# A helical minibinder against a Spo0A C-terminal domain protein

The starting design is an 88-residue helical minibinder lying across the C-terminal region of its target, a sporulation initiation factor Spo0A C-terminal domain-containing protein from a Clostridiaceae bacterium. All structures and binding effects described here are computed, not measured.

Target sequence: MMQIYPEVLIRSILGPGRGNTRPFAYAVYITAERLFAQHMTIDELLFTKDIYCAVAKRLGGHPDSITRQIERVAGRCREKLCKEGLSRRYLGRAGGGSCSPHMLIICFAVYAYLGTPFYEALSLYPELFAGRPPRGAHVAAAPRLCASGPKGESPAP

Starting binder sequence: MPEAERAVERVIAELLRYAVRRARREGISLDEAVERVFEERLDMLGRAYGKFLDRAEIARFKRRQRRIYRSERVRRILARVEAEERAA

Predicted complex (target, then binder):
Amino acid sequence: MMQIYPEVLIRSILGPGRGNTRPFAYAVYITAERLFAQHMTIDELLFTKDIYCAVAKRLGGHPDSITRQIERVAGRCREKLCKEGLSRRYLGRAGGGSCSPHMLIICFAVYAYLGTPFYEALSLYPELFAGRPPRGAHVAAAPRLCASGPKGESPAP
Amino acid sequence: MPEAERAVERVIAELLRYAVRRARREGISLDEAVERVFEERLDMLGRAYGKFLDRAEIARFKRRQRRIYRSERVRRILARVEAEERAA
Repeated sequence: MMQIYPEVLIRSILGPGRGNTRPFAYAVYITAERLFAQHMTIDELLFTKDIYCAVAKRLGGHPDSITRQIERVAGRCREKLCKEGLSRRYLGRAGGGSCSPHMLIICFAVYAYLGTPFYEALSLYPELFAGRPPRGAHVAAAPRLCASGPKGESPAP
Repeated sequence: MPEAERAVERVIAELLRYAVRRARREGISLDEAVERVFEERLDMLGRAYGKFLDRAEIARFKRRQRRIYRSERVRRILARVEAEERAA
């Protein structure tokens, strides 16, 4: 259950205005659901192939248009955070001016769900972002290459 | 953040269930299985977060996490999980 509605969080940063923030708000919401309800790791998140498409389906838009809308609002949020010195408050670390749209969505999802900024939450609650523990056979400690690409299949734990 | 803390405890309970089952399957002591499972978890967490946190931050969170894993709270969770697995 979220501590803060994503639209409220986004408006707290952007202020009042007419821009359509709904696609970005849904991206934040779905990302939080993937992380905290489905227990996906951050590396398992697929923005173009999963999250943005899910937003497009929900809002009835074309994925390319939805993607552009989401990333435009993310950029506005990033600029506002940087200009007003709010990165530590909302992200948990200064210098968010180079934050990618995907990383910003993750940070907003964590803040909306936990009420704690991402970099602070990572230090306080590292178990929340690592996915579910393995079942069955033991997990090998040796390093293994994951498949390259957004659908990297983790070694079976 | 009571919700976050409860979620963390749920993950720890799952790790401990896995450790109990591992101890039975592999014929090793429960203490040894728990230690191995927690250290493997810390290695995985360090790899997963290395792109977000520097080496000093990783070392600090691992030290904090080891204290949590060795806490009386976690020992009580282990006792409960062990009893549940014995009854299953």

Helix 1 of the binder follows the target from Tyr125 past Pro133. From helix 2, Phe52 rests among the target's Ile42, Met103, Phe118 and Leu122, while Arg41 forms a salt bridge with target Glu127. Helix 3 adds a salt bridge from Glu57 to target Arg93. Each candidate is made from the best design so far, the incumbent, and compared with it. Mutations always refer to the binder.

## Helix 2 beside target Leu122

The first candidate is p.Tyr49Met. The tyrosine lies against the target's Leu122, Pro126 and Phe129 and hydrogen-bonds to the backbone of Pro126 and Ala130. The modelled interaction gets stronger, and this candidate becomes the incumbent. Met49 keeps only the Leu122 contact, so the contacts alone do not explain the gain. A slimmer, flexible side chain may suit this nonpolar surface better than a rigid ring.

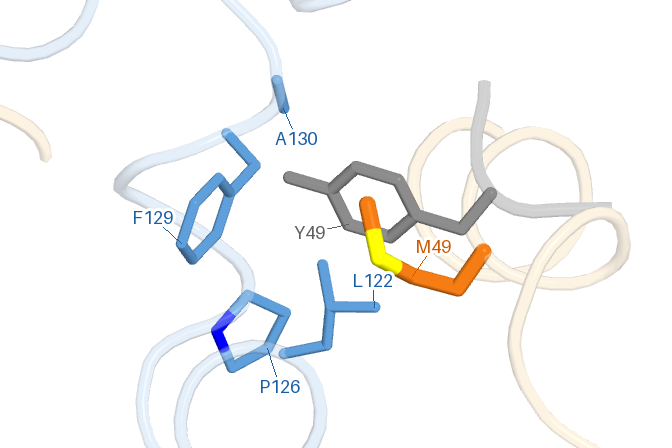
The p.Tyr49Met site, with the old side chain in gray, the new one in orange, and target Leu122, Pro126, Phe129 and Ala130 in blue. Dashes in these pictures mark polar contacts in a single prediction; only those that persist from model to model count as bonds in the text.

## Helix 1 along target Tyr125 to Pro133

Next, p.Val11Ile changes a helix 1 residue that touches the target's Glu127 and Pro133. The candidate outperforms in silico and is carried forward. Ile11 keeps both contacts and reaches target Leu128, while binder Tyr18 picks up target Gly136. The extra carbon probably fills a small hydrophobic gap.

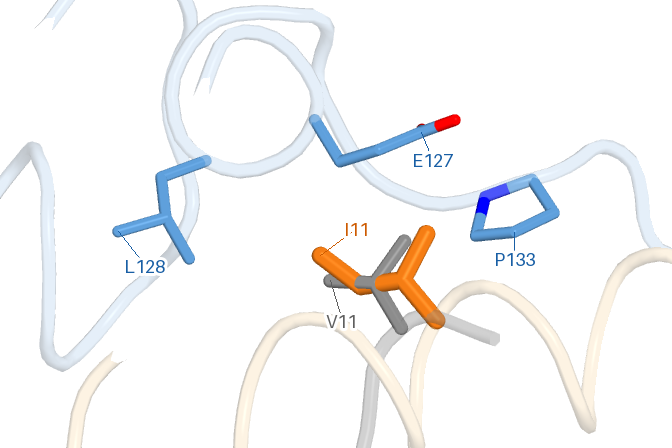
The p.Val11Ile site with target Glu127, Leu128 and Pro133.

One turn earlier, p.Val8His replaces a valine that meets the target's Tyr125, Glu127 and Leu128. This candidate is less likely to bind, by the model. His8 trades Leu128 for Pro126, the binder shifts, and its Phe52 loses target Phe118. A polar ring seems a poor substitute for a compact aliphatic group here.

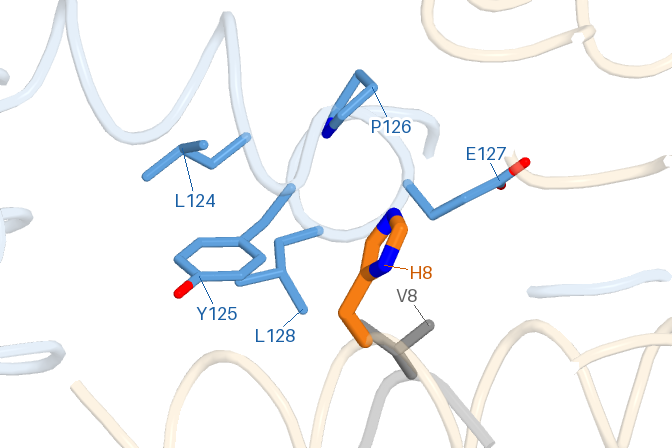
The p.Val8His site with target Tyr125, Pro126, Glu127 and Leu128.

In p.Glu3Ala + p.Ile11Thr, the glutamate only grazes the target's Met1, Gln3 and Tyr113, whereas the isoleucine engages Glu127, Leu128 and Pro133. The pair is heavily disfavored by the calculation. Ala3 has no lasting contact, Thr11 loses target Leu128, and the pose moves. A shorter, more polar residue at 11 is a plausible cause, though the two effects cannot be separated.

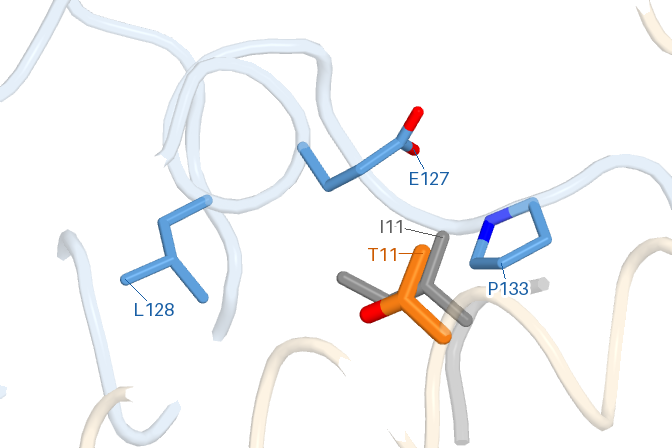
The p.Ile11Thr site with target Glu127, Leu128 and Pro133.

## Helices 3 and 4

The mutation p.Phe61Tyr adds a hydroxyl to a helix 3 ring resting on target Pro126. The modelled interaction is essentially unchanged, and the incumbent stays. Tyr61 meets target Ser123 instead, and binder Arg41 gains hydrogen bonds to the target backbone. This site apparently accepts either ring.

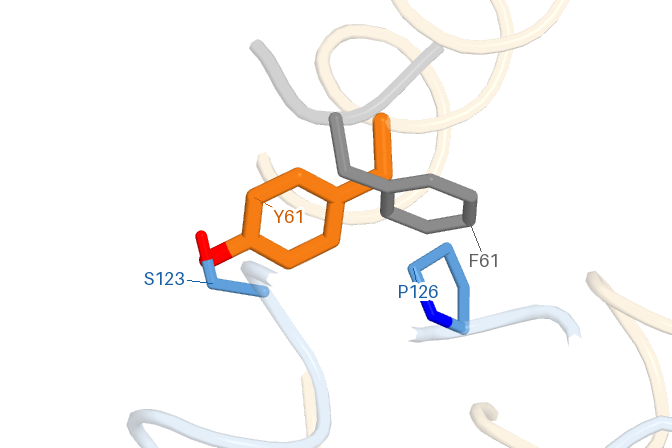
The p.Phe61Tyr site with target Ser123 and Pro126.

The candidate p.Ala56Gly + p.Ile68Pro alters helices 3 and 4 at residues with no persistent target contact. It is superior by the score and becomes the incumbent. Neither new residue engages the target, but the binder's Met1 backbone now hydrogen-bonds to target Tyr125, its Glu5 touches that tyrosine, and its Leu15 reaches target Pro134. Some contacts go, including the salt bridge from binder Lys51 to target Asp43. Glycine and proline alter backbone preferences and may reseat the helices, but neither can be credited alone.

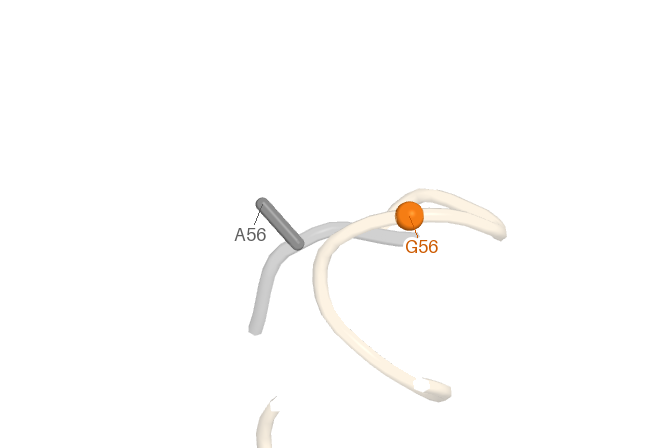
The p.Ala56Gly site, with the old binder laid onto the new pose and no target residue near enough to draw.

## Helix 2 between target Asp43 and Phe129

With p.Met49Leu, the residue replaced now touches the target's Leu122 and Phe129. The two designs are about level by the score, so methionine stays. Leu49 holds only Leu122, while the backbone of binder Phe52 regains a hydrogen bond to target Arg93. Medium-sized aliphatic side chains seem roughly interchangeable here.

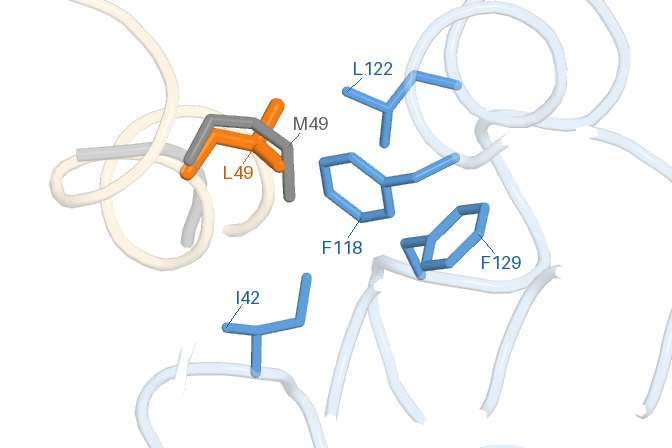
The p.Met49Leu site with target Ile42, Phe118, Leu122 and Phe129.

The neighboring turn carries p.Leu45Lys, at a leucine nestled against the target's Pro126, Phe129 and Ala130. The modelled interaction gets weaker. Lys45 leaves all three and merely brushes target Asp43, as the binder shifts and its Met1 loses its contacts. The nonpolar patch probably cannot accommodate a charge.

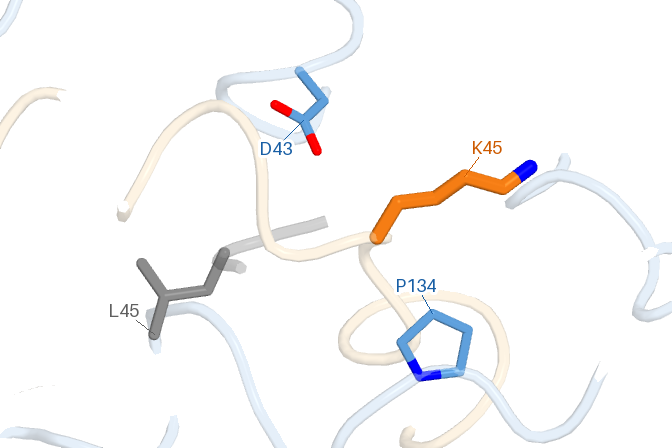
The p.Leu45Lys site with target Asp43 and Pro134, the old binder laid onto the new pose.

In p.Ala7Tyr + p.Arg47Tyr, both original residues are marginal: Ala7 in helix 1 skims target Leu128, and Arg47 in helix 2 skims target Asp43. The candidate is far less likely to bind, by the model. No reliable placement emerges, so there are no new contacts to interpret. Either ring might crowd the interface.

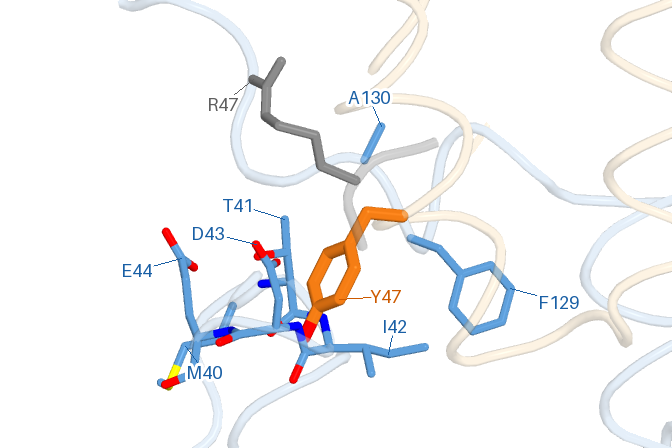
The p.Arg47Tyr site near target Thr41, Ile42, Asp43 and Glu44, the variant laid onto the earlier design's pose.

The single mutation p.Arg47His replaces that same arginine near target Asp43. It underperforms in silico. His47 makes a backbone hydrogen bond with Asp43, but the pose changes and binder Arg41 loses its salt bridge to target Glu127. A long, positive side chain may suit this acidic neighborhood better than a ring, even with little direct contact.

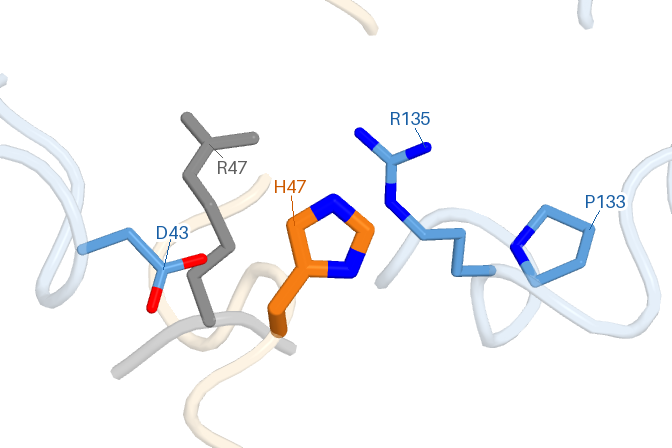
The p.Arg47His site with target Asp43, Pro133 and Arg135, the old binder laid onto the new pose.

## Around target Glu127, Arg93 and Pro126

Back on helix 1, p.Ile11His replaces the isoleucine touching the target's Glu127, Leu128 and Pro133. The result is far inferior by the score. His11 misses Leu128, and the bridge from binder Arg41 to target Glu127 breaks. Valine, threonine and histidine all fail to touch Leu128, suggesting that isoleucine's nonpolar reach is what counts.

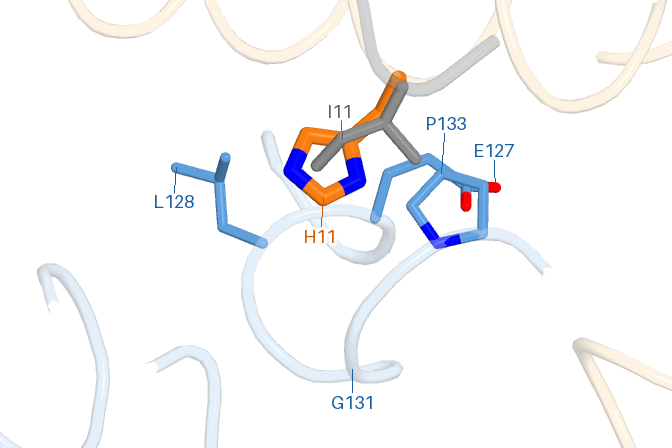
The p.Ile11His site with target Glu127, Leu128, Gly131 and Pro133.

The pair p.Met44Ile + p.Glu57Tyr changes a helix 2 methionine that grazes target Ala130 and the helix 3 glutamate paired with target Arg93. The calculation strongly disfavors it and yields no dependable pose. Tyrosine cannot form that salt bridge, and β-branched isoleucine is less suited to a helix than methionine, so either could contribute.

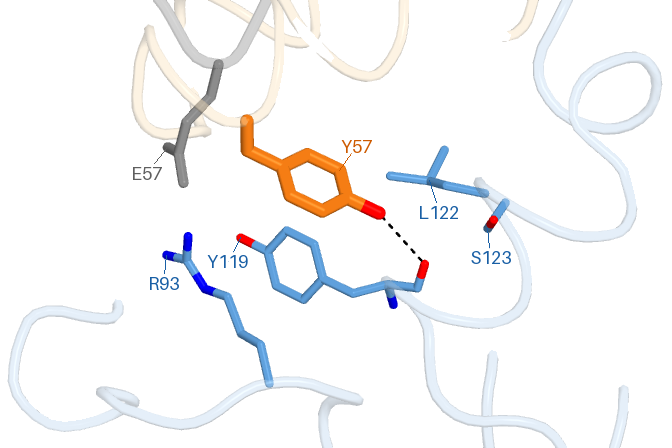
The p.Glu57Tyr site with target Arg93, Tyr119, Leu122 and Ser123.

Farther along helix 3, p.Gln65Arg replaces a glutamine lying against target Pro126. The modelled interaction gets much weaker. Arg65 still touches the proline, but the binder moves and its Met1 loses the target's Gln3, Leu114 and Tyr125. The local contact offers no explanation, though added length or charge may disturb the seating.

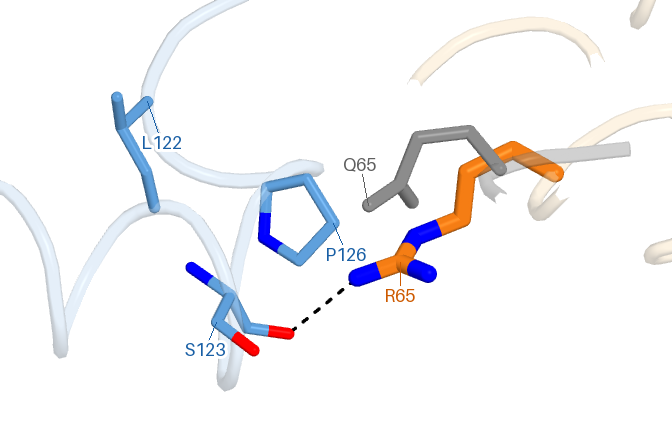
The p.Gln65Arg site with target Leu122, Ser123 and Pro126.

The mutation p.Val8His returns on the present incumbent, where the valine touches the target's Tyr125 and Leu128. It underperforms in silico by a wide margin. His8 keeps both, adds Pro126 and Glu127, and hydrogen-bonds to the Glu127 backbone. However, binder Phe52 loses target Cys107 and Tyr119, and binder Met1 loses its hydrogen bond. In both backgrounds, the larger ring appears to gain local contact at the expense of distant packing.

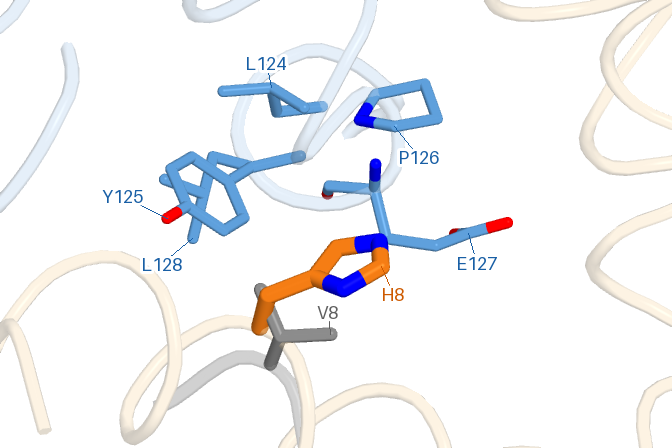
The p.Val8His site with target Leu124, Tyr125, Pro126, Glu127 and Leu128.

In p.Ala48Arg + p.Phe61Val, the helix 2 alanine sits loosely by the target's Thr41, Ile42, Asp43 and Phe129, and the helix 3 phenylalanine now rests on target Leu122. Binding is much less likely, by the model. Arg48 touches target Thr41 and forms salt bridges with Asp43 and Glu44, Val61 meets target Pro126, and binder Met1 loses its contacts. The new charge pairs may fail to offset crowding at 48 or the missing ring at 61.

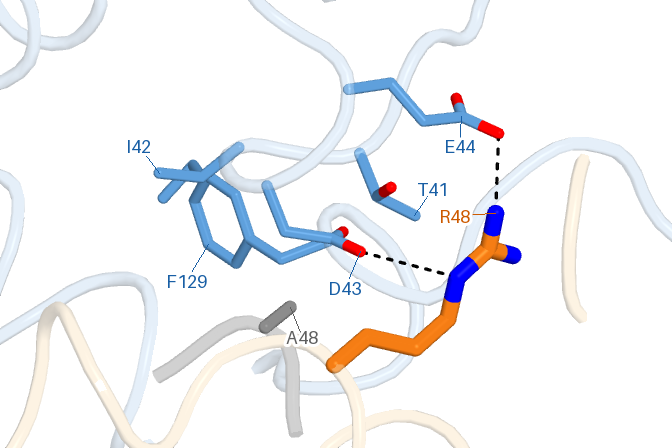
The p.Ala48Arg site with target Thr41, Ile42, Asp43, Glu44 and Phe129.

## The two ends of helix 1

Near the binder's N-terminus, p.Glu3Gln neutralizes a glutamate that now hydrogen-bonds to target Gln3. The calculation has no real preference, and the incumbent remains. The new glutamine only brushes the target's Met1, Gln3 and Tyr113, so this peripheral hydrogen bond probably contributes little.

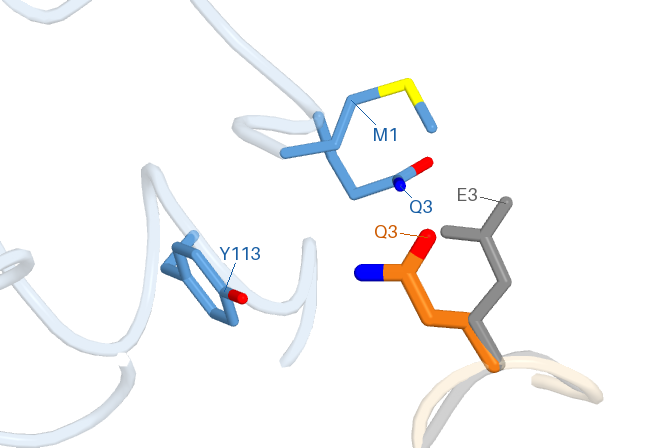
The p.Glu3Gln site with target Met1, Gln3 and Tyr113.

The candidate p.Tyr18Met + p.Met44Tyr replaces a helix 1 tyrosine resting on target Pro134 and the methionine grazing target Ala130. It proves greatly inferior by the score. Met18 meets target Pro133, Tyr44 meets target Gly131 and Arg132, and in the shifted pose binder Ile11 loses target Glu127 and Pro133. Removing one ring or adding the other may dislodge helix 1.

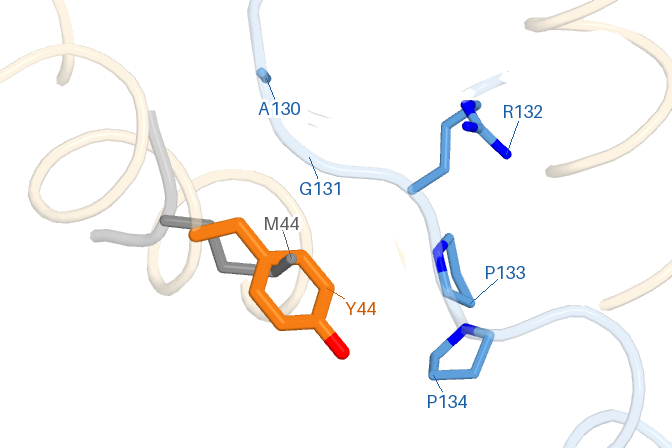
The p.Met44Tyr site with target Ala130, Gly131, Arg132, Pro133 and Pro134.

The mutation p.Glu14Tyr replaces a helix 1 glutamate touching target Pro133. The modelled interaction weakens sharply. Tyr14 retains the proline, but the binder shifts, its Ile11 meets target His39, and its Met1 contacts disappear. Glutamate, which paired with target Arg132 in the starting design, may suit this basic loop better than a bulky ring.

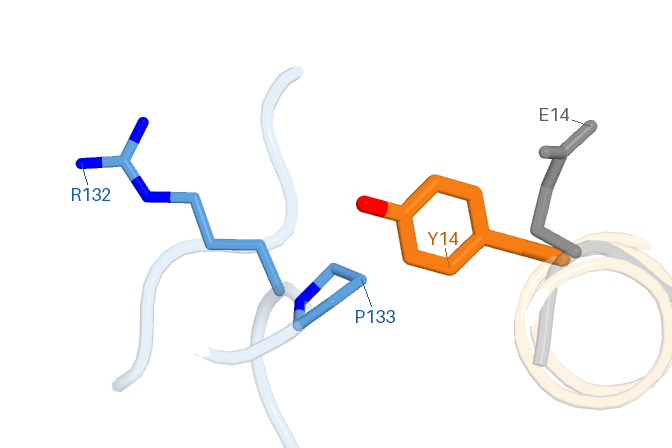
The p.Glu14Tyr site with target Arg132 and Pro133, the old binder laid onto the new pose.

## The whole interface

The best design overall carries p.Val11Ile + p.Tyr49Met + p.Ala56Gly + p.Ile68Pro. It far outperforms the starting design in silico, and its interface is predicted with confidence.

Final binder sequence: MPEAERAVERIIAELLRYAVRRARREGISLDEAVERVFEERLDMLGRAMGKFLDRGEIARFKRRQRRPYRSERVRRILARVEAEERAA

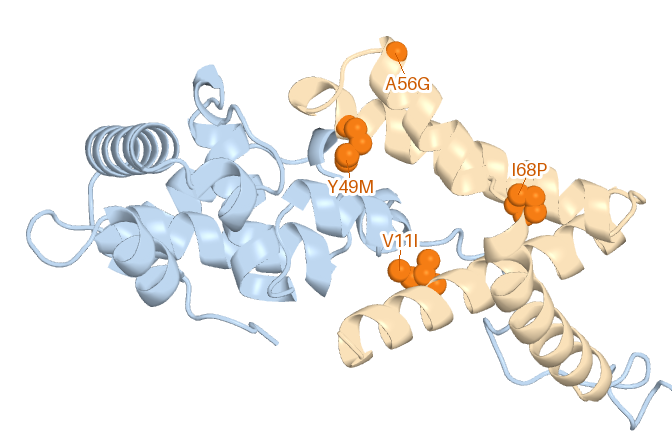
The final complex, with the target in pale blue, the binder in pale orange, and side chains that differ from the start as orange spheres.

The predictions favor a binder with well-fitted aliphatic side chains: valine at 8 and isoleucine at 11 against target Leu128, leucine at 45 over target Pro126, Phe129 and Ala130, and methionine or leucine at 49 beside target Leu122. Position 61 accepts phenylalanine or tyrosine, and position 3 glutamate or glutamine. Gly56 and Pro68 are favored as a pair, apparently acting indirectly.

Binder Phe52 fills a hydrophobic site formed by the target's Ile42, Met103, Ile106, Cys107, Phe118 and Tyr119, and binder Arg41 and Glu57 pair with target Glu127 and Arg93. These appear to be anchors, although none is mutated on its own.

The calculations disfavor histidine at 8, 11 or 47, lysine at 45, tyrosine at 14 and arginine at 65. Added hydrogen bonds or salt bridges do not reliably help. What the predictions favor is a side chain that fits its own site while leaving the rest of the binder seated, including Met1 against target Tyr125.